# Substitutions in a minibinder against a Thermomonospora subtilisin inhibitor domain protein

The target, a subtilisin inhibitor domain-containing protein from Thermomonospora: MSTLTVRLLTGAALTASLLSALPAAPAAAVDTVLRLTITEPAPTGARMVVLTCDPAGGTHPRAAAACADLTRTGGRIVRGRSNAACTREYWPATGRAVGLWRGRIVRWSRTYSNLCELRAHTGAVFRF

The starting binder, 64 residues long: DEFIPDTGSGEAVFRKLLRIFKELYPASDPKTQERVKRIFRKKMLEYVPDPAEVDKEMAEVLAQ

Predicted structure:
């Protein structure tokens, strides 16, 4: 009389080799920093902000909107004129942009008849 | 209105970057200053692949 109980080894659970999709690599951080200046005749004078993008920041009060506008234009400062109703007052406003947009050198300056016209052509970028 | 294509020598581009850096760095708050320095150092090294020379020139332009 020999009762040998055969121990059945339970087979290892086959784990499905479903690889999760690798998270998309973040786009290589490209560097954006701009000094933006508005100059008007005395006594108004000049004001300046620093804009950073990706993430939006610096001293620009509308940094996120300004960064979005630059993305939309591919980094061009001037866009199609908005339908803003501006006065015909001549109080010349000079916008200046200097720095890097996504690692590309930006140096831009243009004078408009007034601040309303500068902003009509540049969107949120010069809205400070 | 456009990105300025740089058709000059690598040294001319480097000097342009130094002038822009001198304008941007003092205008920035301390946190942004660290970002500006890192960004411009990286960009300058594309034209002058000598970290010691770039660091020296960046320090010198800020001392002016």
């Amino acid at each position: 009389m020999s009762t040998l109980t055969v121990r059945l080894l339970t087979g290892a659970a086959l784990t499905a080799s479903l690889l999760s999709a690798l998270p998309a690599a973040p786009a290589a951080a490209v560097d954006t920093v701009l000094r933006l200046t508005i100059t008007e005749p005395a006594p108004t004078g000049a004001r300046m902000v620093v804009l950073t993008c990706d993430p939006a920041g610096g001293t620009h009060p509308r940094a996120a909107a300004a960064c979005a506008d630059l993305t939309r234009t591919g980094g061009r400062i001037v866009r199609g004129r908005s339908n803003a109703a501006c006065t015909r007052e001549y109080w010349p406003a000079t916008g200046r942009a200097v720095g890097l947009w996504r690692g590309r050198i930006v140096r831009w300056s243009r004078t408009y008849s007034n601040l309303c016209e500068l902003r009509a052509h540049t969107g949120a970028v010069f809205r400070f | 209105d456009e990105f300025i294509p740089d058709t000059g020598s690598g040294e001319a581009v480097f000097r342009k970057l130094l002038r822009i850096f001198k304008e941007l760095y003092p205008a920035s708050d301390p946190k942004t200053q660290e970002r500006v320095k890192r960004i411009f150092r990286k960009k300058m090294l594309e034209y002058v692949p000598d970290p010691a020379e770039v660091d020296k020139e960046m320090a010198e332009v800020l001392a002016q």

The site centered on a hydrophobic patch of target Val33, Val98, Leu100 and Ile105, bordered by Asp31, Arg35 and Arg107. The binder laid its first two helices across this patch, while its N-terminal loop ran beside target Val106 to Trp108. All structures and outcomes here were computed, and none was measured in the lab.

## Asp1→Gln + Leu24→Val

Asp1→Gln + Leu24→Val appeared in the model to enhance binding. At the binder's N-terminus, Asp1 had hydrogen-bonded to target Trp108; Gln1 lay against that ring and bonded to the backbone of target Gly75 and Ile77. In helix 1, Val24 only grazed target Val33 and Arg35, where leucine had rested, while binder Ile20 reached target Gly99 and Glu23 paired with target Arg107. The smaller side chain may have let the helix settle, though neither substitution was tested alone. Both were kept.

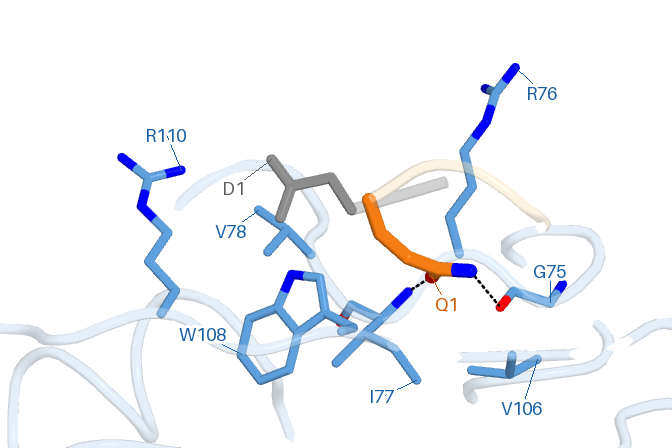
Asp1→Gln, with the old side chain gray, the new one orange, and target residues including Gly75, Ile77 and Trp108 blue. Dashes in these pictures mark polar contacts in a single prediction; the discussion ignores those that don't recur across predictions.

## Lys37→Ala + Lys56→Ala

In the Lys37→Ala + Lys56→Ala variant, predicted recognition about equaled that of the best design so far. These positions, in helices 2 and 3, had no lasting target contact before or after, which probably explains the indifference. The lysines stayed.

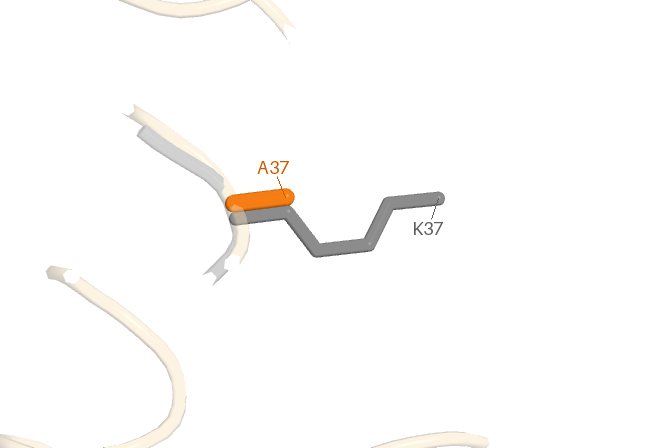
Lys37→Ala, with no target residue near enough to draw.

## Val13→Ile + Lys16→Arg

Introducing Val13→Ile + Lys16→Arg left computed binding about steady. In helix 1, position 13 lost its faint touch on target Ile105, while Arg16 leaned on that residue more fully than lysine had. Binder Glu2 also met target Arg76 and Trp108, to no evident benefit, and the pair was not kept.

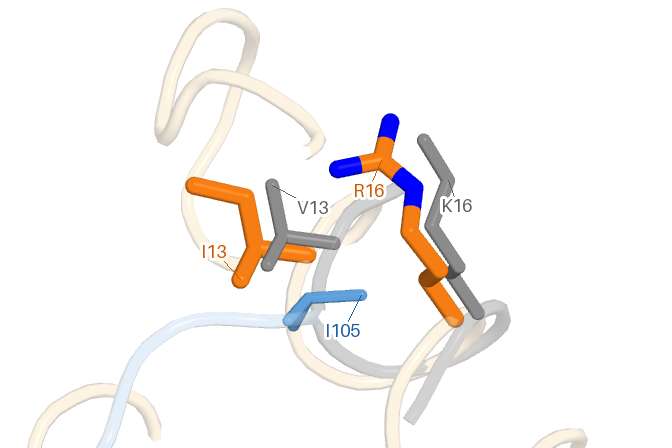
Val13→Ile and Lys16→Arg beside target Ile105.

## Gln1→Asn + Lys16→Arg

Following Gln1→Asn + Lys16→Arg, the binder was expected to hold about as tightly as the best design so far. Arg16 again met target Ile105, but the shorter Asn1 lost glutamine's hydrogen bonds and only brushed target Arg76. Those bonds were perhaps dispensable. Neither substitution was adopted.

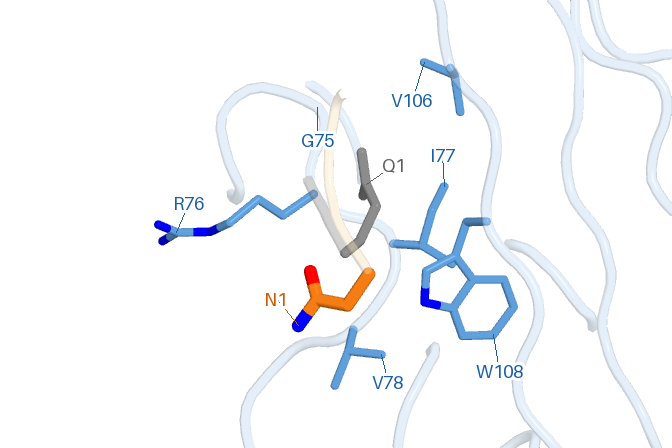
Gln1→Asn near target Gly75, Arg76, Ile77 and Trp108.

## Gln1→Met + Asp29→Gly + Ile39→His

The model suggested that Gln1→Met + Asp29→Gly + Ile39→His greatly hindered recognition. Met1 lost the bonds to the target backbone, and Gly29, between helices 1 and 2, lost light contact with target Gly58 and Thr59. In helix 2, His39 gained a hydrogen bond to target Asp31 but put a polar ring against target Val33. That mismatch or a floppier loop could have been responsible; all three were dropped.

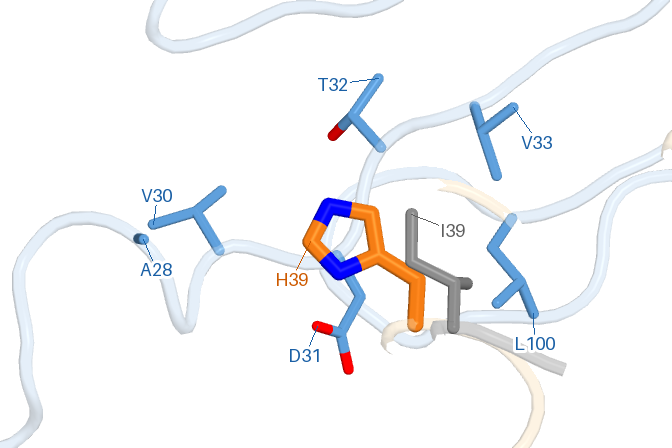
Ile39→His among target Val30, Asp31, Val33 and Leu100.

## Phe40→Ile + Lys43→His

As modeled, Phe40→Ile + Lys43→His severely impaired binding. In helix 2, Phe40 had covered target Val33 and Leu100, whereas isoleucine scarcely reached Leu100. His43 traded lysine's hydrogen bond to the backbone of target Gly103 for one to Asp31, and binder Ile20 came off target Val98. A thinner hydrophobic core seems a plausible cause, though the histidine may have shared the blame. Both were discarded.

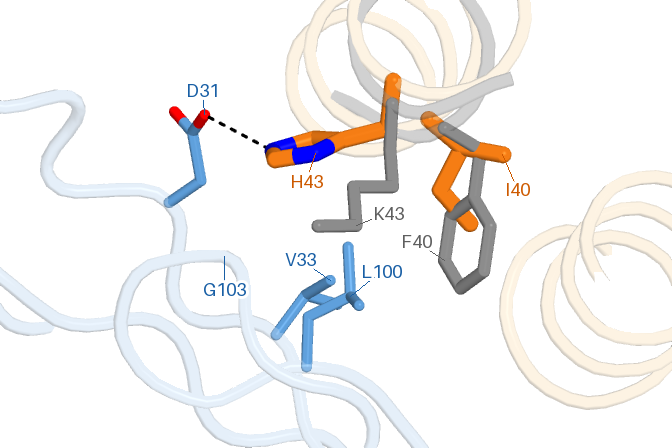
Phe40→Ile and Lys43→His with target Asp31, Val33, Leu100 and Gly103.

## Gln1→Trp + Ile20→Tyr + Phe40→Tyr

With Gln1→Trp + Ile20→Tyr + Phe40→Tyr, predicted recognition was far poorer than in the best design so far. Trp1 made broad contact, reaching target Leu34, Leu70 and Trp101, and both tyrosines stayed on the hydrophobic patch. However, binder Glu23 lost its salt bridge to target Arg107, and Ala27 left target Met48. Extra bulk and hydroxyl groups in the core may have displaced helix 1. The set was dropped.

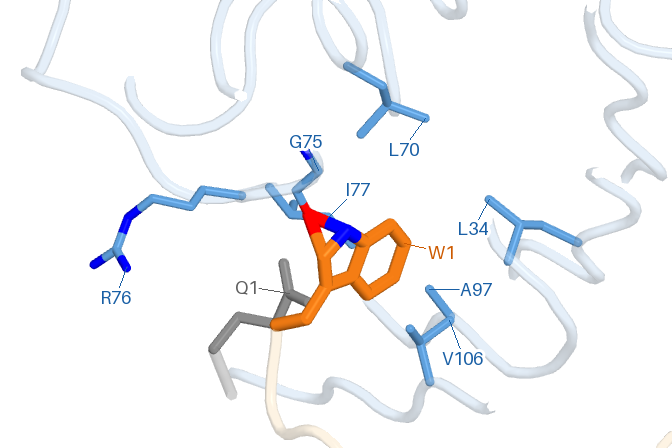
Gln1→Trp with target Leu34, Leu70, Ile77 and Val106.

## Asp6→Glu + Ala12→Glu + Leu62→Ala

Introducing Asp6→Glu + Ala12→Glu + Leu62→Ala gave tighter predicted binding. In the N-terminal loop, Glu6, one methylene longer than aspartate, reached target Ile105, and binder Glu2 engaged target Arg76 and Ile77, bonding to the latter's backbone. Positions 12 and 62, in helices 1 and 3, remained without steady target contact. A better seated loop is a reasonable guess, though indirect helix effects cannot be excluded. All three were carried forward.

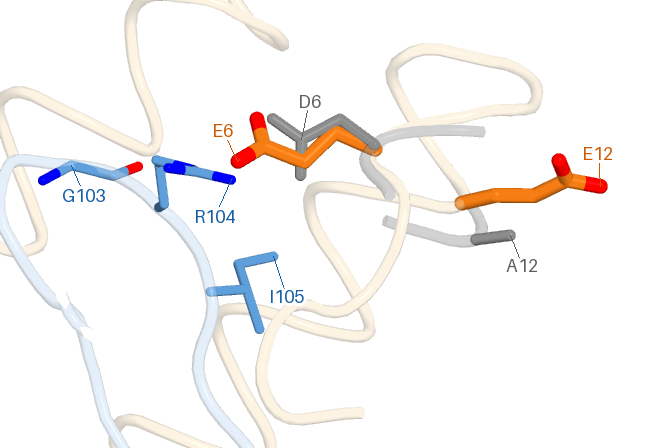
Asp6→Glu and Ala12→Glu with target Gly103, Arg104 and Ile105.

## Gln1→Ser + Glu6→Lys

After Gln1→Ser + Glu6→Lys, the binder was predicted to hold less tightly. Gln1 by now only skimmed target Arg107, so serine had little to lose. Lys6 gave up target Ile105, perhaps repelled by the target's nearby arginines, and binder Arg35 fitted less closely against target Thr52. Neither substitution was kept.

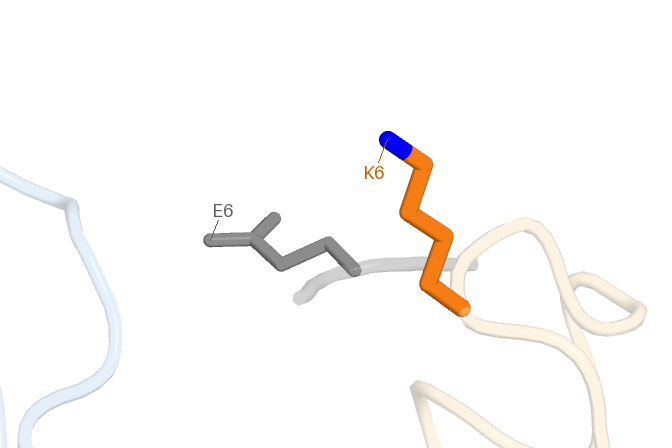
Glu6→Lys, with the old binder laid onto the new pose and no target residue near enough to draw.

## Ser28→Ala + Val36→Ala

The model indicated that Ser28→Ala + Val36→Ala enhanced recognition. In the loop after helix 1, Ala28 nestled against target Val50, which serine had hardly reached, while Ala36 in helix 2 retained contact with target Val33. Small nonpolar side chains probably suited these valines, although the two contributions were not separated. Both joined the best design so far.

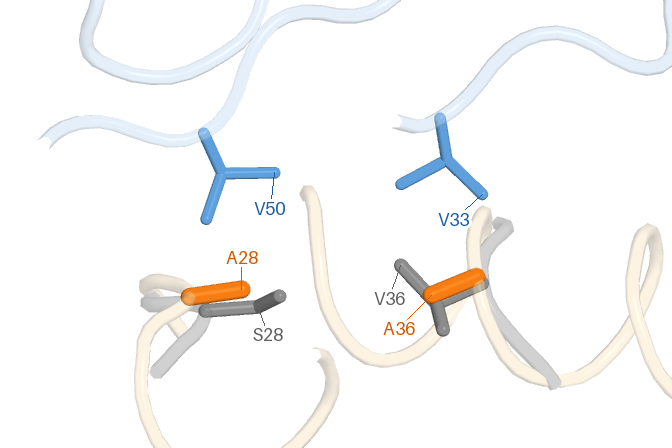
Ser28→Ala and Val36→Ala with target Val33 and Val50.

## Phe3→Val + Ile39→Tyr + Lys43→Asn

Phe3→Val + Ile39→Tyr + Lys43→Asn appeared to impair modeled binding. Val3 lost the phenyl ring's contacts with target Trp101 and Val106, and its loop neighbors Glu2 and Ile4 also lost contacts. Tyr39 exchanged target Val30 for Thr32, while Asn43 left target Leu100 and bonded to Asp31 instead of Gly103. Either the loop or helix 2 could account for the decline, and the set was discarded.

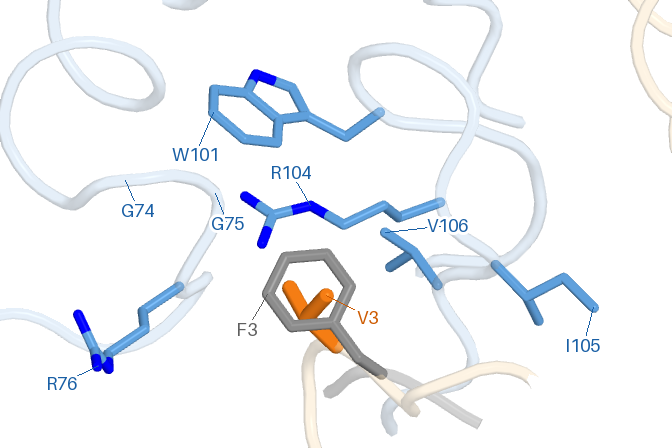
Phe3→Val facing target Gly75, Trp101, Arg104 and Val106.

## Glu2→Asp + Glu23→Ala

In the Glu2→Asp + Glu23→Ala variant, computed recognition roughly matched the best design so far. Asp2 preserved the hydrogen bonds to the backbone of target Ile77 and Arg107. Ala23 gave up the salt bridge to target Arg107 and contact with Val98, suggesting that these mattered little, unless Asp2 compensated. Both glutamates stayed.

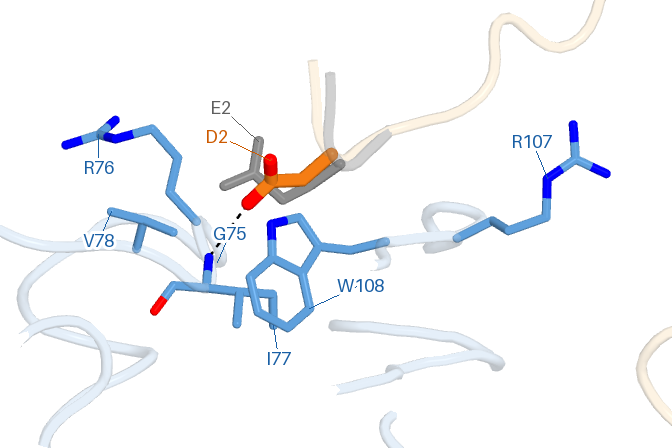
Glu2→Asp beside target Arg76, Ile77, Arg107 and Trp108.

## Ile4→Phe + Ala27→Pro

Introducing Ile4→Phe + Ala27→Pro gave looser predicted binding. The contacts did not explain it: Phe4 still lay along target Ile105 and Arg107, and Pro27 still met target Arg35 and Met48. Proline, lacking an amide hydrogen, may have strained the end of helix 1. The pair was dropped.

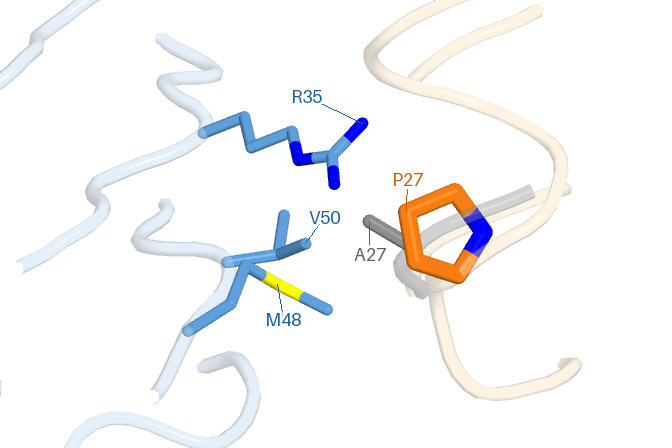
Ala27→Pro near target Arg35, Met48 and Val50.

## Phe3→Leu + Glu23→Arg

Following Phe3→Leu + Glu23→Arg, the binder was expected to bind less tightly. Leu3 retained target Arg104 but lost Gly75, Trp101 and Val106, and binder Glu2 lost its bond to target Ile77. Arg23 brought positive charge close to target Arg35 and Arg107. Both the missing ring and charge repulsion were plausible costs, and neither substitution was kept.

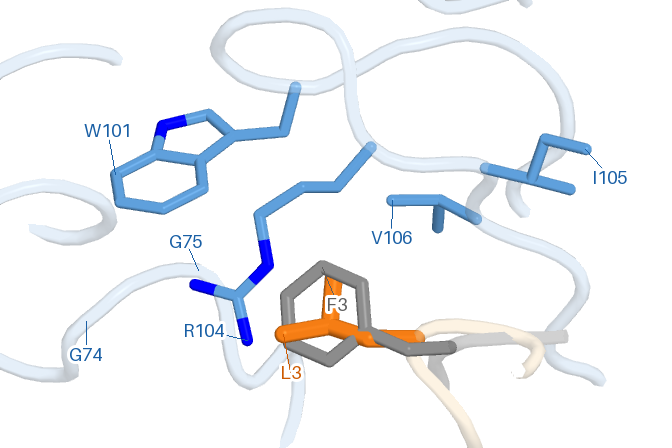
Phe3→Leu with target Gly75, Trp101, Arg104 and Val106.

## Glu2→Tyr + Arg35→Asn

The model suggested that Glu2→Tyr + Arg35→Asn hindered recognition. Tyr2 touched only target Arg76, losing the bonds to Ile77 and Arg107. From helix 2, binder Arg35 had hydrogen-bonded to target Thr52 and the backbone of Cys53, Asp54 and Pro55; the shorter asparagine held none of them. Either loss might have sufficed, and the pair was set aside.

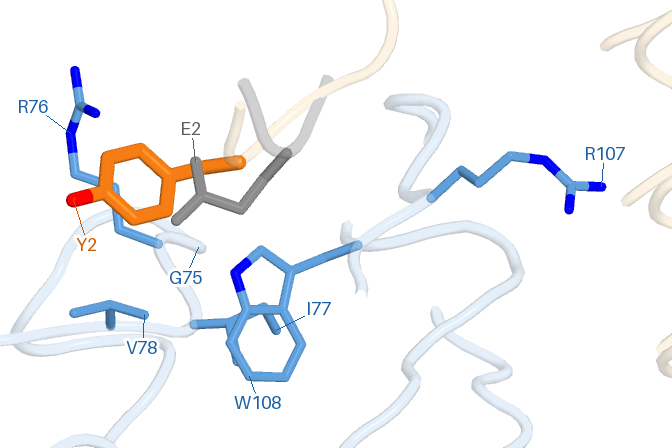
Glu2→Tyr near target Arg76, Ile77, Arg107 and Trp108.

## Ala28→Leu + Asp29→Phe

As modeled, Ala28→Leu + Asp29→Phe sharply impaired binding. These loop positions still met target Val50 and Thr59, respectively, but binder Arg35 lost its bonds to target Asp54 and Pro55, and binder Lys42 sat less snugly against target Asp31. The added bulk may have nudged helix 2 out of place. Both were discarded.

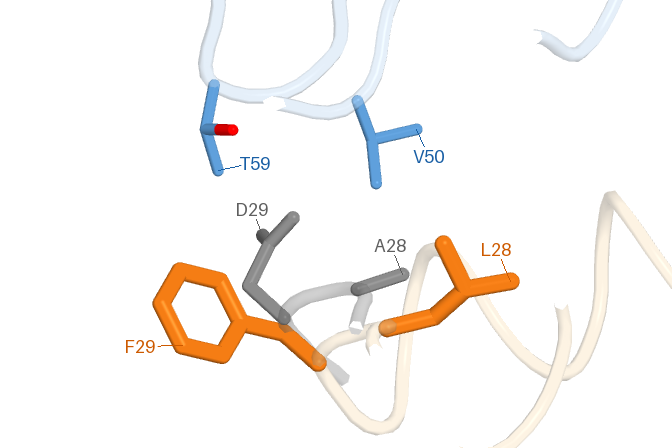
Ala28→Leu and Asp29→Phe with target Val50 and Thr59.

## The overall best design

The best design combined Asp1→Gln + Asp6→Glu + Ala12→Glu + Leu24→Val + Ser28→Ala + Val36→Ala + Leu62→Ala. It was predicted to bind far better than the starting binder, with a confidently modeled interface.

Its sequence: QEFIPETGSGEEVFRKLLRIFKEVYPAADPKTQERAKRIFRKKMLEYVPDPAEVDKEMAEVAAQ

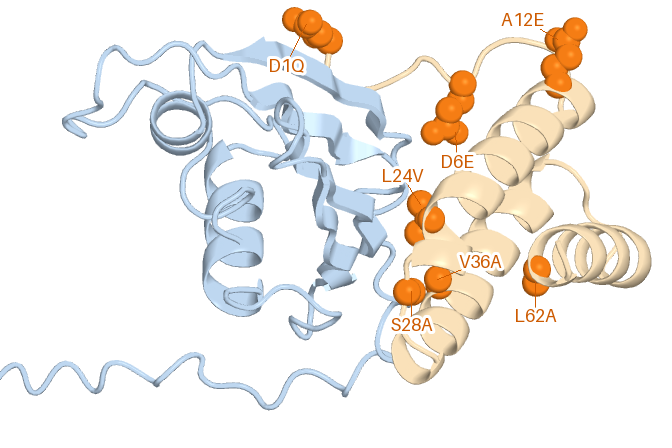
The whole final complex, with the target pale blue, the binder pale orange and side chains that differ from the start as orange spheres.

## What this target wants from a binder

The predictions favored a hydrophobic center of binder Leu17, Ile20, Ile39 and Phe40 over target Val33, Val98, Leu100 and Ile105, flanked by small nonpolar side chains at binder positions 24, 27, 28 and 36. In the binder's N-terminal loop, they favored an acidic residue at 2, a phenyl ring at 3, backbone pairing from Ile4 and glutamate at 6. Long basic side chains held the rim, with binder Arg35 and Lys43 bonding to the target backbone and Lys42 pairing with target Asp31.

Substitutions always came in groups, so preferences at single positions remain inferences. The predictions disfavored designs that shrank binder Phe3, Arg35, Phe40 or Lys43, put polar rings at 2, 20, 39 or 40, introduced proline at 27, enlarged 28 and 29, or placed positive charge at 6 or 23 against this arginine-rich target.